# Redesigning a nanobody against a helix-turn-helix regulator

The target, a helix-turn-helix transcriptional regulator from Eubacteriales: MDKNFIRERITALRLKKGISEYKMSYDLGHSKNYINNIMNNDTLPALSELLYICEYFGISVSDFFEEEVENPVLVRKVTALAKELKEEDLNAVITVMEQLLKKKEQRQPR

The starting nanobody: QVQLVESGGGLVQAGGSLRLSCAASGSITDFNAMGWYRQAPGKQRELVAAIFNLGLIRYADSVKGRFTLSRDNAKNTVYLQMNSLKPEDTAVYYCNVSSAVDYWGQGTQVTVSS

Here is the predicted structure of the unmutated complex.
Amino acid sequence: MDKNFIRERITALRLKKGISEYKMSYDLGHSKNYINNIMNNDTLPALSELLYICEYFGISVSDFFEEEVENPVLVRKVTALAKELKEEDLNAVITVMEQLLKKKEQRQPR
Amino acid sequence: QVQLVESGGGLVQAGGSLRLSCAASGSITDFNAMGWYRQAPGKQRELVAAIFNLGLIRYADSVKGRFTLSRDNAKNTVYLQMNSLKPEDTAVYYCNVSSAVDYWGQGTQVTVSS
């Protein structure tokens, strides 16, 4: 994860909302060039500013840094269920996942 | 469509208090930011206080500790409690609701005399 991830994530979230850099800058309480400067400079927003940015987009900090996965809703559901399992049952689920990954690689019917 | 109605401005002596209200004509459930901006003569409009989508509140440094932003239970009205007012707080105060479309109030004058 590098500086480009943060810039790309901010851009993706901004574009999803249909918002210009100018509007986002003013909505956050900064000068009109604030977001543009983040995108074109080798600096990042301070951590405190990143908290406001996440709030602006209506997401948690963990969601902001979460990598894109193919089926994000299903992956989050798996994670939530896993958090409630005891170690014994969680190991069983891991075994099933490992077998499914081996099956995917081997492509054999039996 | 949302319409914003501001009230509570006026003339007050330094050290006094005012409470600004901004009532929205409709439910505001999806917004990026909402709160208050102000513009003094010859200056650019600046953020005073805003509440963001998940509830975090940002204050301008010049008003922190003196002003308090709040919402009512219905979340159709936003309040700005302004305490310990200074002549430097003299400005037109604008209510703003920012979503995909910006909504602005007409502005209410706050004048703080020394």

The site was a mostly helical surface spanning target residues K17 to H30 and E49 to I59. The nanobody's CDR2 lay against the target's L28, Y52, E55 and Y56, CDR1 reached K17, CDR3 met K23 and D27, and framework residues touched Y26 and G29. Numbering runs sequentially along each chain and follows no antibody scheme.

Every structure and every effect on binding described here was computed, not measured. A script chose the replacements and made each on the best design so far, called the template.

Mutant 1. The predicted affinity conferred by N53Q exceeded that of the template. In CDR2, N53 had formed a backbone-to-backbone hydrogen bond with the target's E55 and rested against its G58. Glutamine kept both and added a hydrogen bond to the backbone of the target's Y56, probably because an extra methylene brought its amide within reach. N53Q was carried forward.

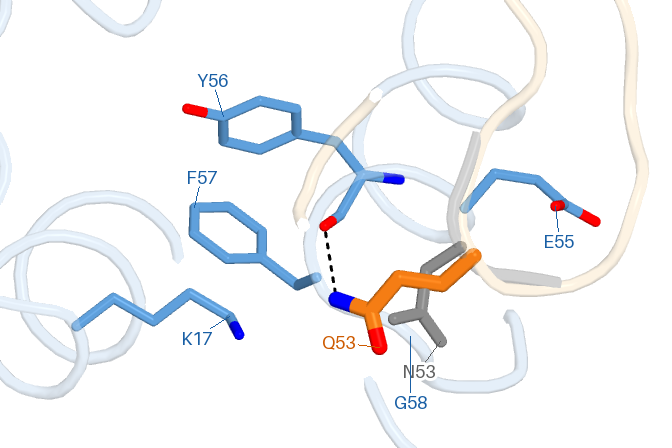
N53Q near target residues K17, E55, Y56 and G58, with the old side chain in gray, the new one in orange and the target's residues in blue. Only one of the repeated predictions is pictured each time, with dashes for its possible hydrogen bonds; only those that persist from model to model count as bonds in the text.

Mutant 2. L56Q was predicted to bind far less strongly than the template. This CDR2 leucine had packed against the target's Y52 and E55 while its backbone hydrogen-bonded to E55. The mutant could not be placed reliably on the target, so its contacts are unknown. A polar amide may be a poor substitute for a branched hydrocarbon beside a tyrosine ring.

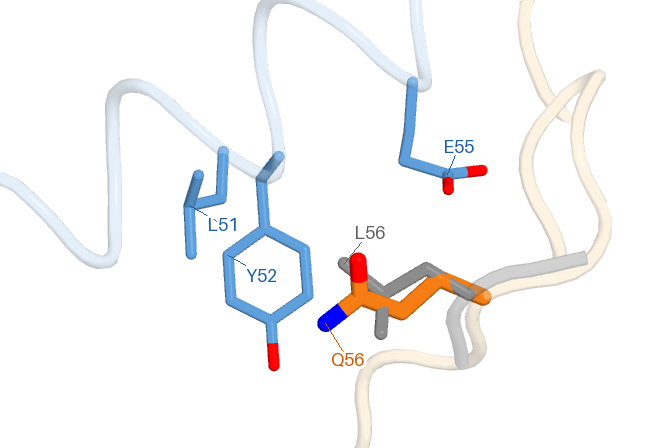
L56Q with target residues L51, Y52 and E55.

Mutant 3. In the R58G mutant, modelled recognition of the target was far poorer. R58, also in CDR2, had made a salt bridge with the target's E49, hydrogen-bonded to the backbone of L28 and packed against Y52. Glycine has no side chain to do any of this, which plausibly explains why no convincing complex emerged.

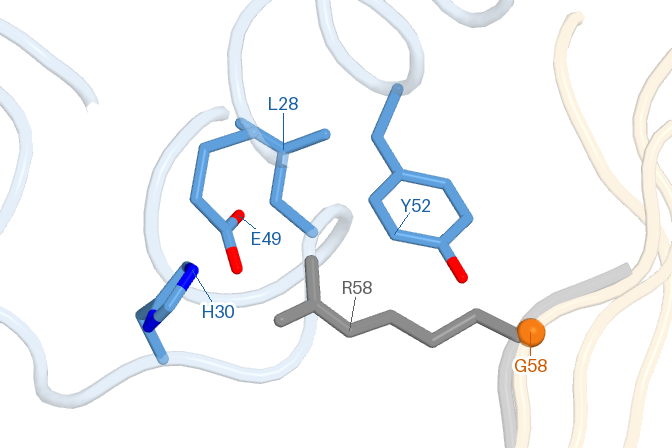
R58G, laid onto the earlier design's pose, with target residues L28, H30, E49 and Y52.

Mutant 4. R58F gave a much weaker predicted hit than the template, with no dependable binding geometry. Phenylalanine offers bulk that could in principle meet the target's Y52, but it can neither pair with E49 nor donate a side-chain hydrogen bond to L28. Filling the space was apparently not enough.

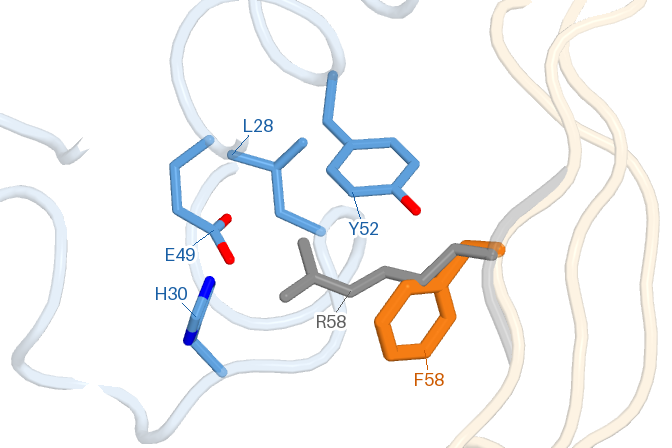
R58F, superimposed on the earlier design's pose, with target residues L28, H30, E49 and Y52.

Mutant 5. Compared with the template, R58M was predicted to reduce affinity sharply, and its placement was uncertain. Methionine is long and flexible like arginine's stem but lacks the charged tip. That points to the guanidinium group, which had engaged the target's E49 and L28, as a likely requirement.

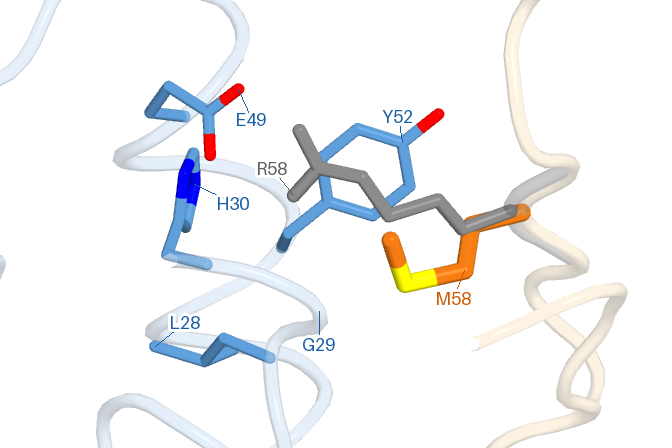
R58M, laid onto the earlier design's pose, with target residues L28, G29, H30, E49 and Y52.

Mutant 6. The computed affinity conferred by G55Y trailed that of the template. The CDR2 glycine's backbone hydrogen bond to the target's E55 survived, and the new ring gained no contact, so the contacts do not explain the decline. Glycine permits backbone angles that other residues find costly, and this loop may depend on that freedom.

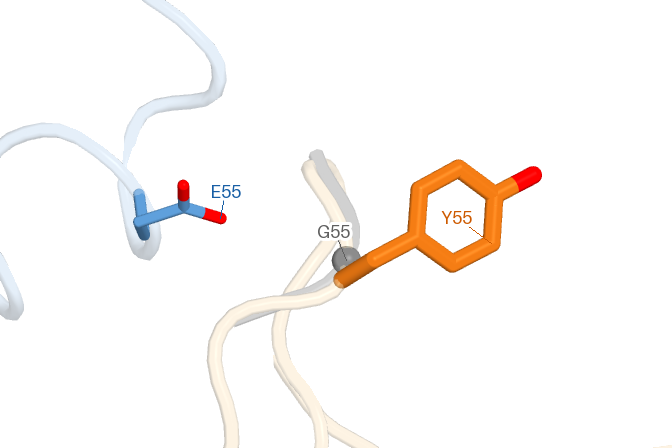
G55Y beside target residue E55.

Mutant 7. L56Y was expected to bind much more weakly than the template. Where leucine had fitted against the target's Y52 and E55, tyrosine yielded no trustworthy arrangement. With glutamine also unfavorable here, the position seemed to care about shape as well as nonpolar surface, and a large flat ring may not fit.

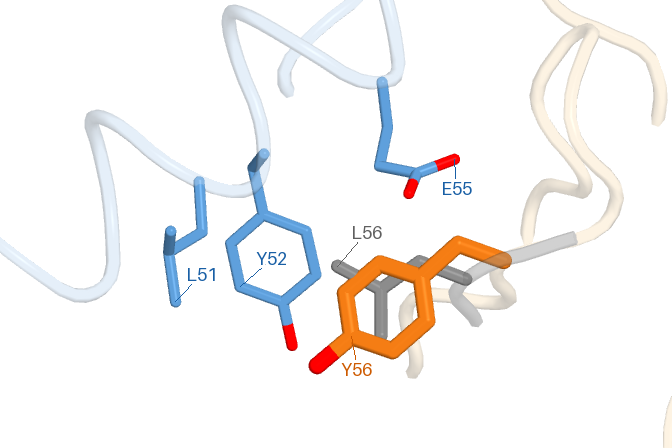
L56Y with target residues L51, Y52 and E55.

Mutant 8. With L54Y, predicted recognition of the target was much poorer. L54 in CDR2 had nestled against the target's E55, G58 and I59 and hydrogen-bonded to E55 through its backbone. The mutant's position on the target could not be established. A rigid ring may be hard to accommodate where the target's helix turns into a loop.

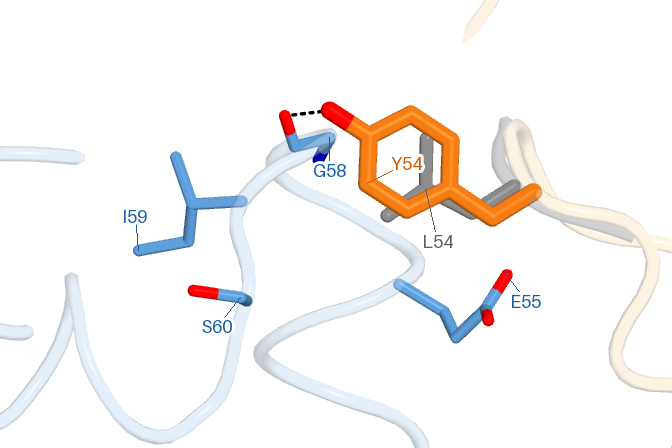
L54Y with target residues E55, G58, I59 and S60.

Mutant 9. N32Y produced a stronger predicted hit than the template. The CDR1 asparagine had hydrogen-bonded to the target's K17 and touched its Y56. Tyrosine gave up that bond but packed against K17, I19, K23 and Y56. Lysines have long hydrocarbon stems, so this patch offers more nonpolar surface than its charge suggests, and covering it probably outweighed the lost bond. N32Y joined N53Q in the template.

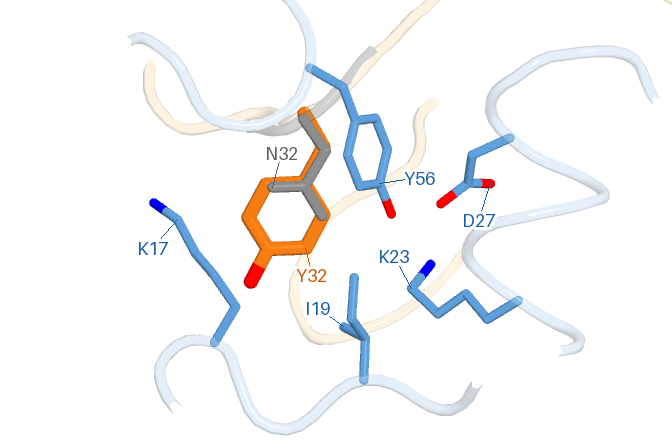
N32Y among target residues K17, I19, K23, D27 and Y56.

Mutant 10. A33Q was predicted to enhance affinity relative to the template. The alanine, next along in CDR1, had only grazed the target's D27. Glutamine packed against that residue and hydrogen-bonded to its backbone, apparently bridging a gap that a methyl group left open. The template now carried N53Q+N32Y+A33Q.

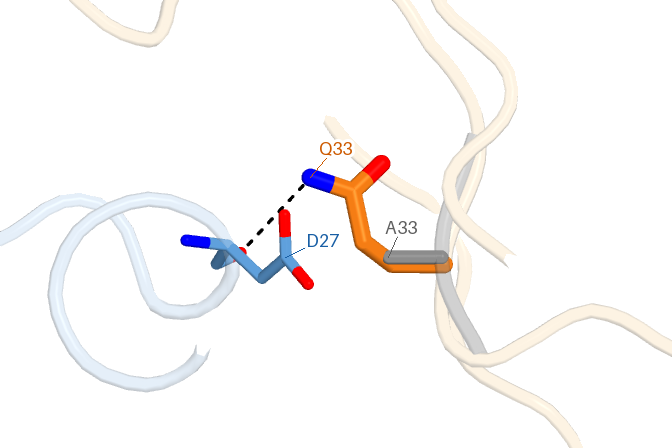
A33Q beside target residue D27.

Mutant 11. The modelled affinity conferred by L54R fell below that of the template. Arginine retained the backbone hydrogen bond to the target's E55 and the packing on E55, G58 and I59, and even reached S60, so lost contacts do not account for the result. It gained no salt bridge, however. Its flexibility may have made it less disruptive than tyrosine, while the compact leucine still suited the spot best.

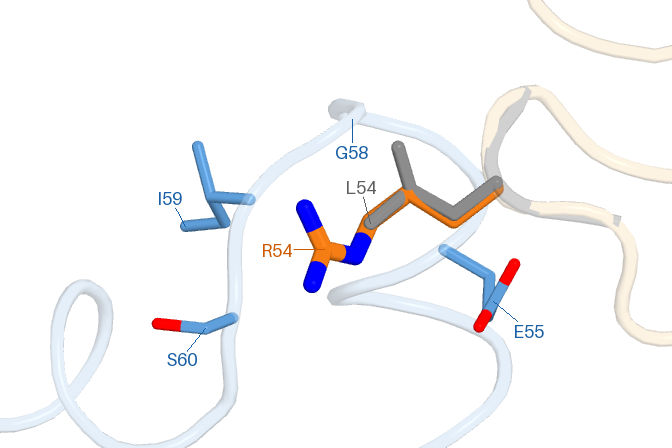
L54R with target residues E55, G58, I59 and S60.

Mutant 12. F52Y was predicted to bind about as strongly as the template. The CDR2 phenylalanine sat among the target's L28, Y52, E55 and Y56. Tyrosine preserved this packing and added a hydrogen bond to the backbone of the target's D27. The cost of taking a hydroxyl out of water may have offset the new bond. The template kept F52.

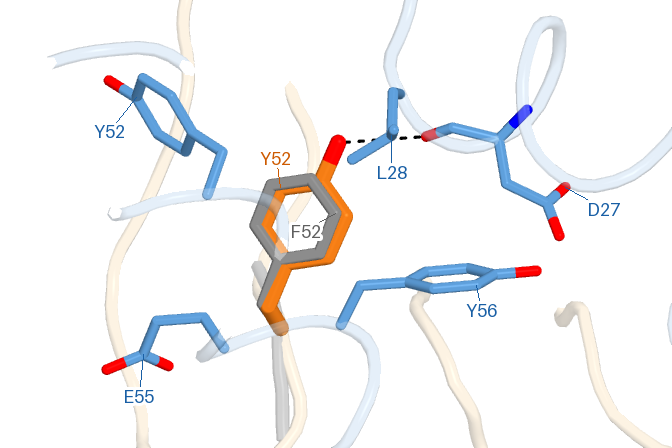
F52Y among target residues D27, L28, Y52, E55 and Y56.

Mutant 13. In the F52S mutant, computed recognition of the target was far poorer, and no reliable complex was found. Serine is too small to span the target's L28, Y52, E55 and Y56 as phenylalanine had. Since tyrosine was tolerated, the ring was probably what mattered.

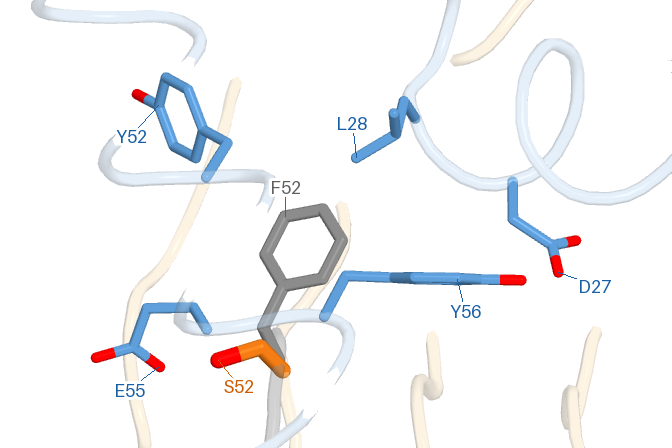
F52S, laid onto the earlier design's pose, with target residues D27, L28, Y52, E55 and Y56.

Mutant 14. L56N made a far weaker predicted hit than the template. Asparagine kept leucine's backbone hydrogen bond and packing with the target's E55 but no longer packed on Y52. Because the two side chains are similar in size, this suggests that nonpolar contact with the target's tyrosine was a large part of leucine's value.

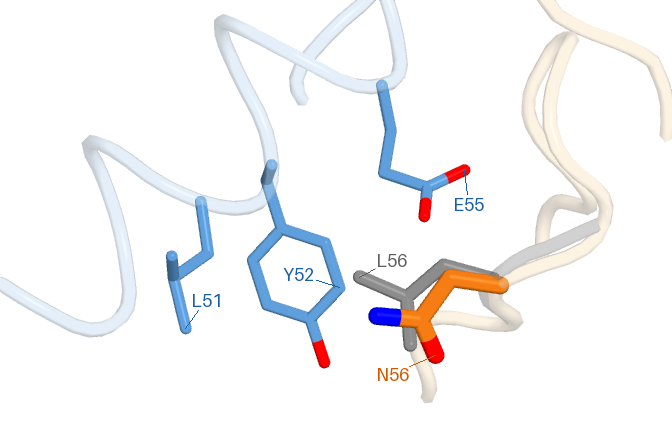
L56N with target residues L51, Y52 and E55.

Mutant 15. Against the template, R58I was predicted to reduce affinity greatly, and it left the binding geometry unresolved. Isoleucine is short, branched and uncharged, with no means of reproducing arginine's bonds to the target's E49 and L28. Glycine, phenylalanine and methionine shared that missing chemistry, making it the likeliest common cause.

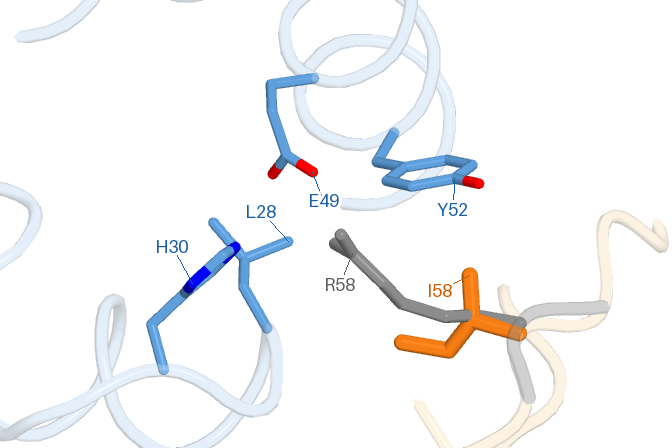
R58I with target residues L28, H30, E49 and Y52.

Mutant 16. The predicted affinity conferred by L56H lagged far behind that of the template. Histidine retained the contacts with the target's E55 and added a hydrogen bond to it, but lost the packing on Y52. Nearby, the binder's Q53 also lost its backbone-to-backbone bond with E55. The new polar contact apparently could not make up for leucine's fit and an undisturbed loop.

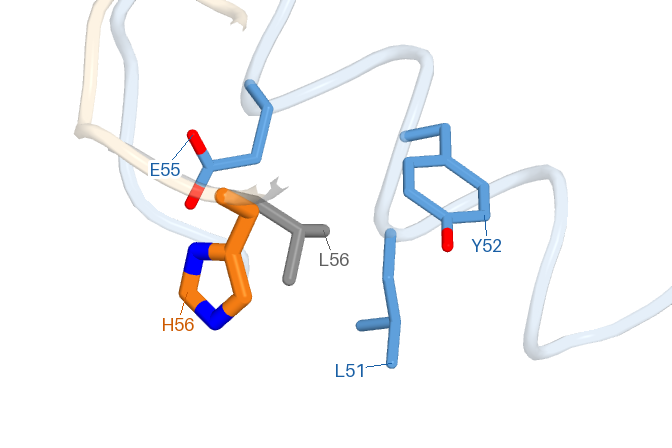
L56H with target residues L51, Y52 and E55.

The best design overall was N53Q+N32Y+A33Q: QVQLVESGGGLVQAGGSLRLSCAASGSITDFYQMGWYRQAPGKQRELVAAIFQLGLIRYADSVKGRFTLSRDNAKNTVYLQMNSLKPEDTAVYYCNVSSAVDYWGQGTQVTVSS

Its predicted binding was far better than that of the starting nanobody, although confidence in the modelled interface was only moderate. In this complex, framework residues Y37 and W104 also packed on the target's Y26, and the backbone of R45 hydrogen-bonded to it.

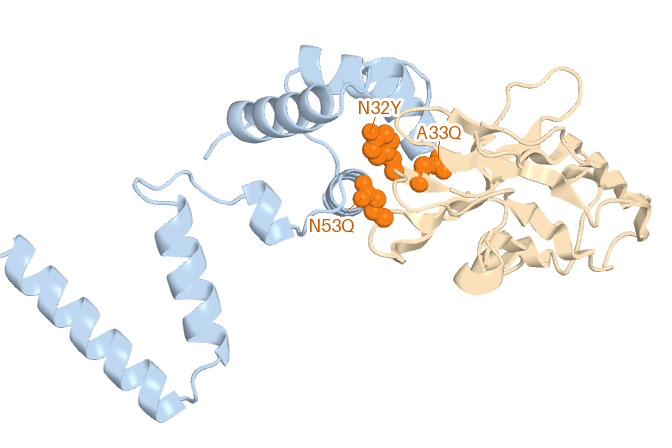
The whole final complex, with the target in pale blue, the binder in pale orange and the side chains that differ from the start as orange spheres.

For this target, the predictions favor a CDR2 that keeps its backbone hydrogen bonds to the target's E55 and presents well-fitted side chains around them. That means an aromatic ring, phenylalanine or tyrosine, at binder position 52, leucines at 54 and 56, glycine at 55, and arginine at 58 to engage the target's E49 and L28. The CDR3 contacts with the target's K23 and D27 persisted in the final design, but they were never varied, so their importance is untested.

Around that core, the predictions favor longer side chains that reach unused target surface: tyrosine at binder position 32 to cover the K17, I19, K23 and Y56 patch, and glutamines at 33 and 53 to bond with the backbone of the target's D27 and Y56. They argue against a small polar residue at binder position 52, tyrosine or arginine at 54, tyrosine at 55, polar or aromatic residues at 56, and nonpolar substitutes at 58.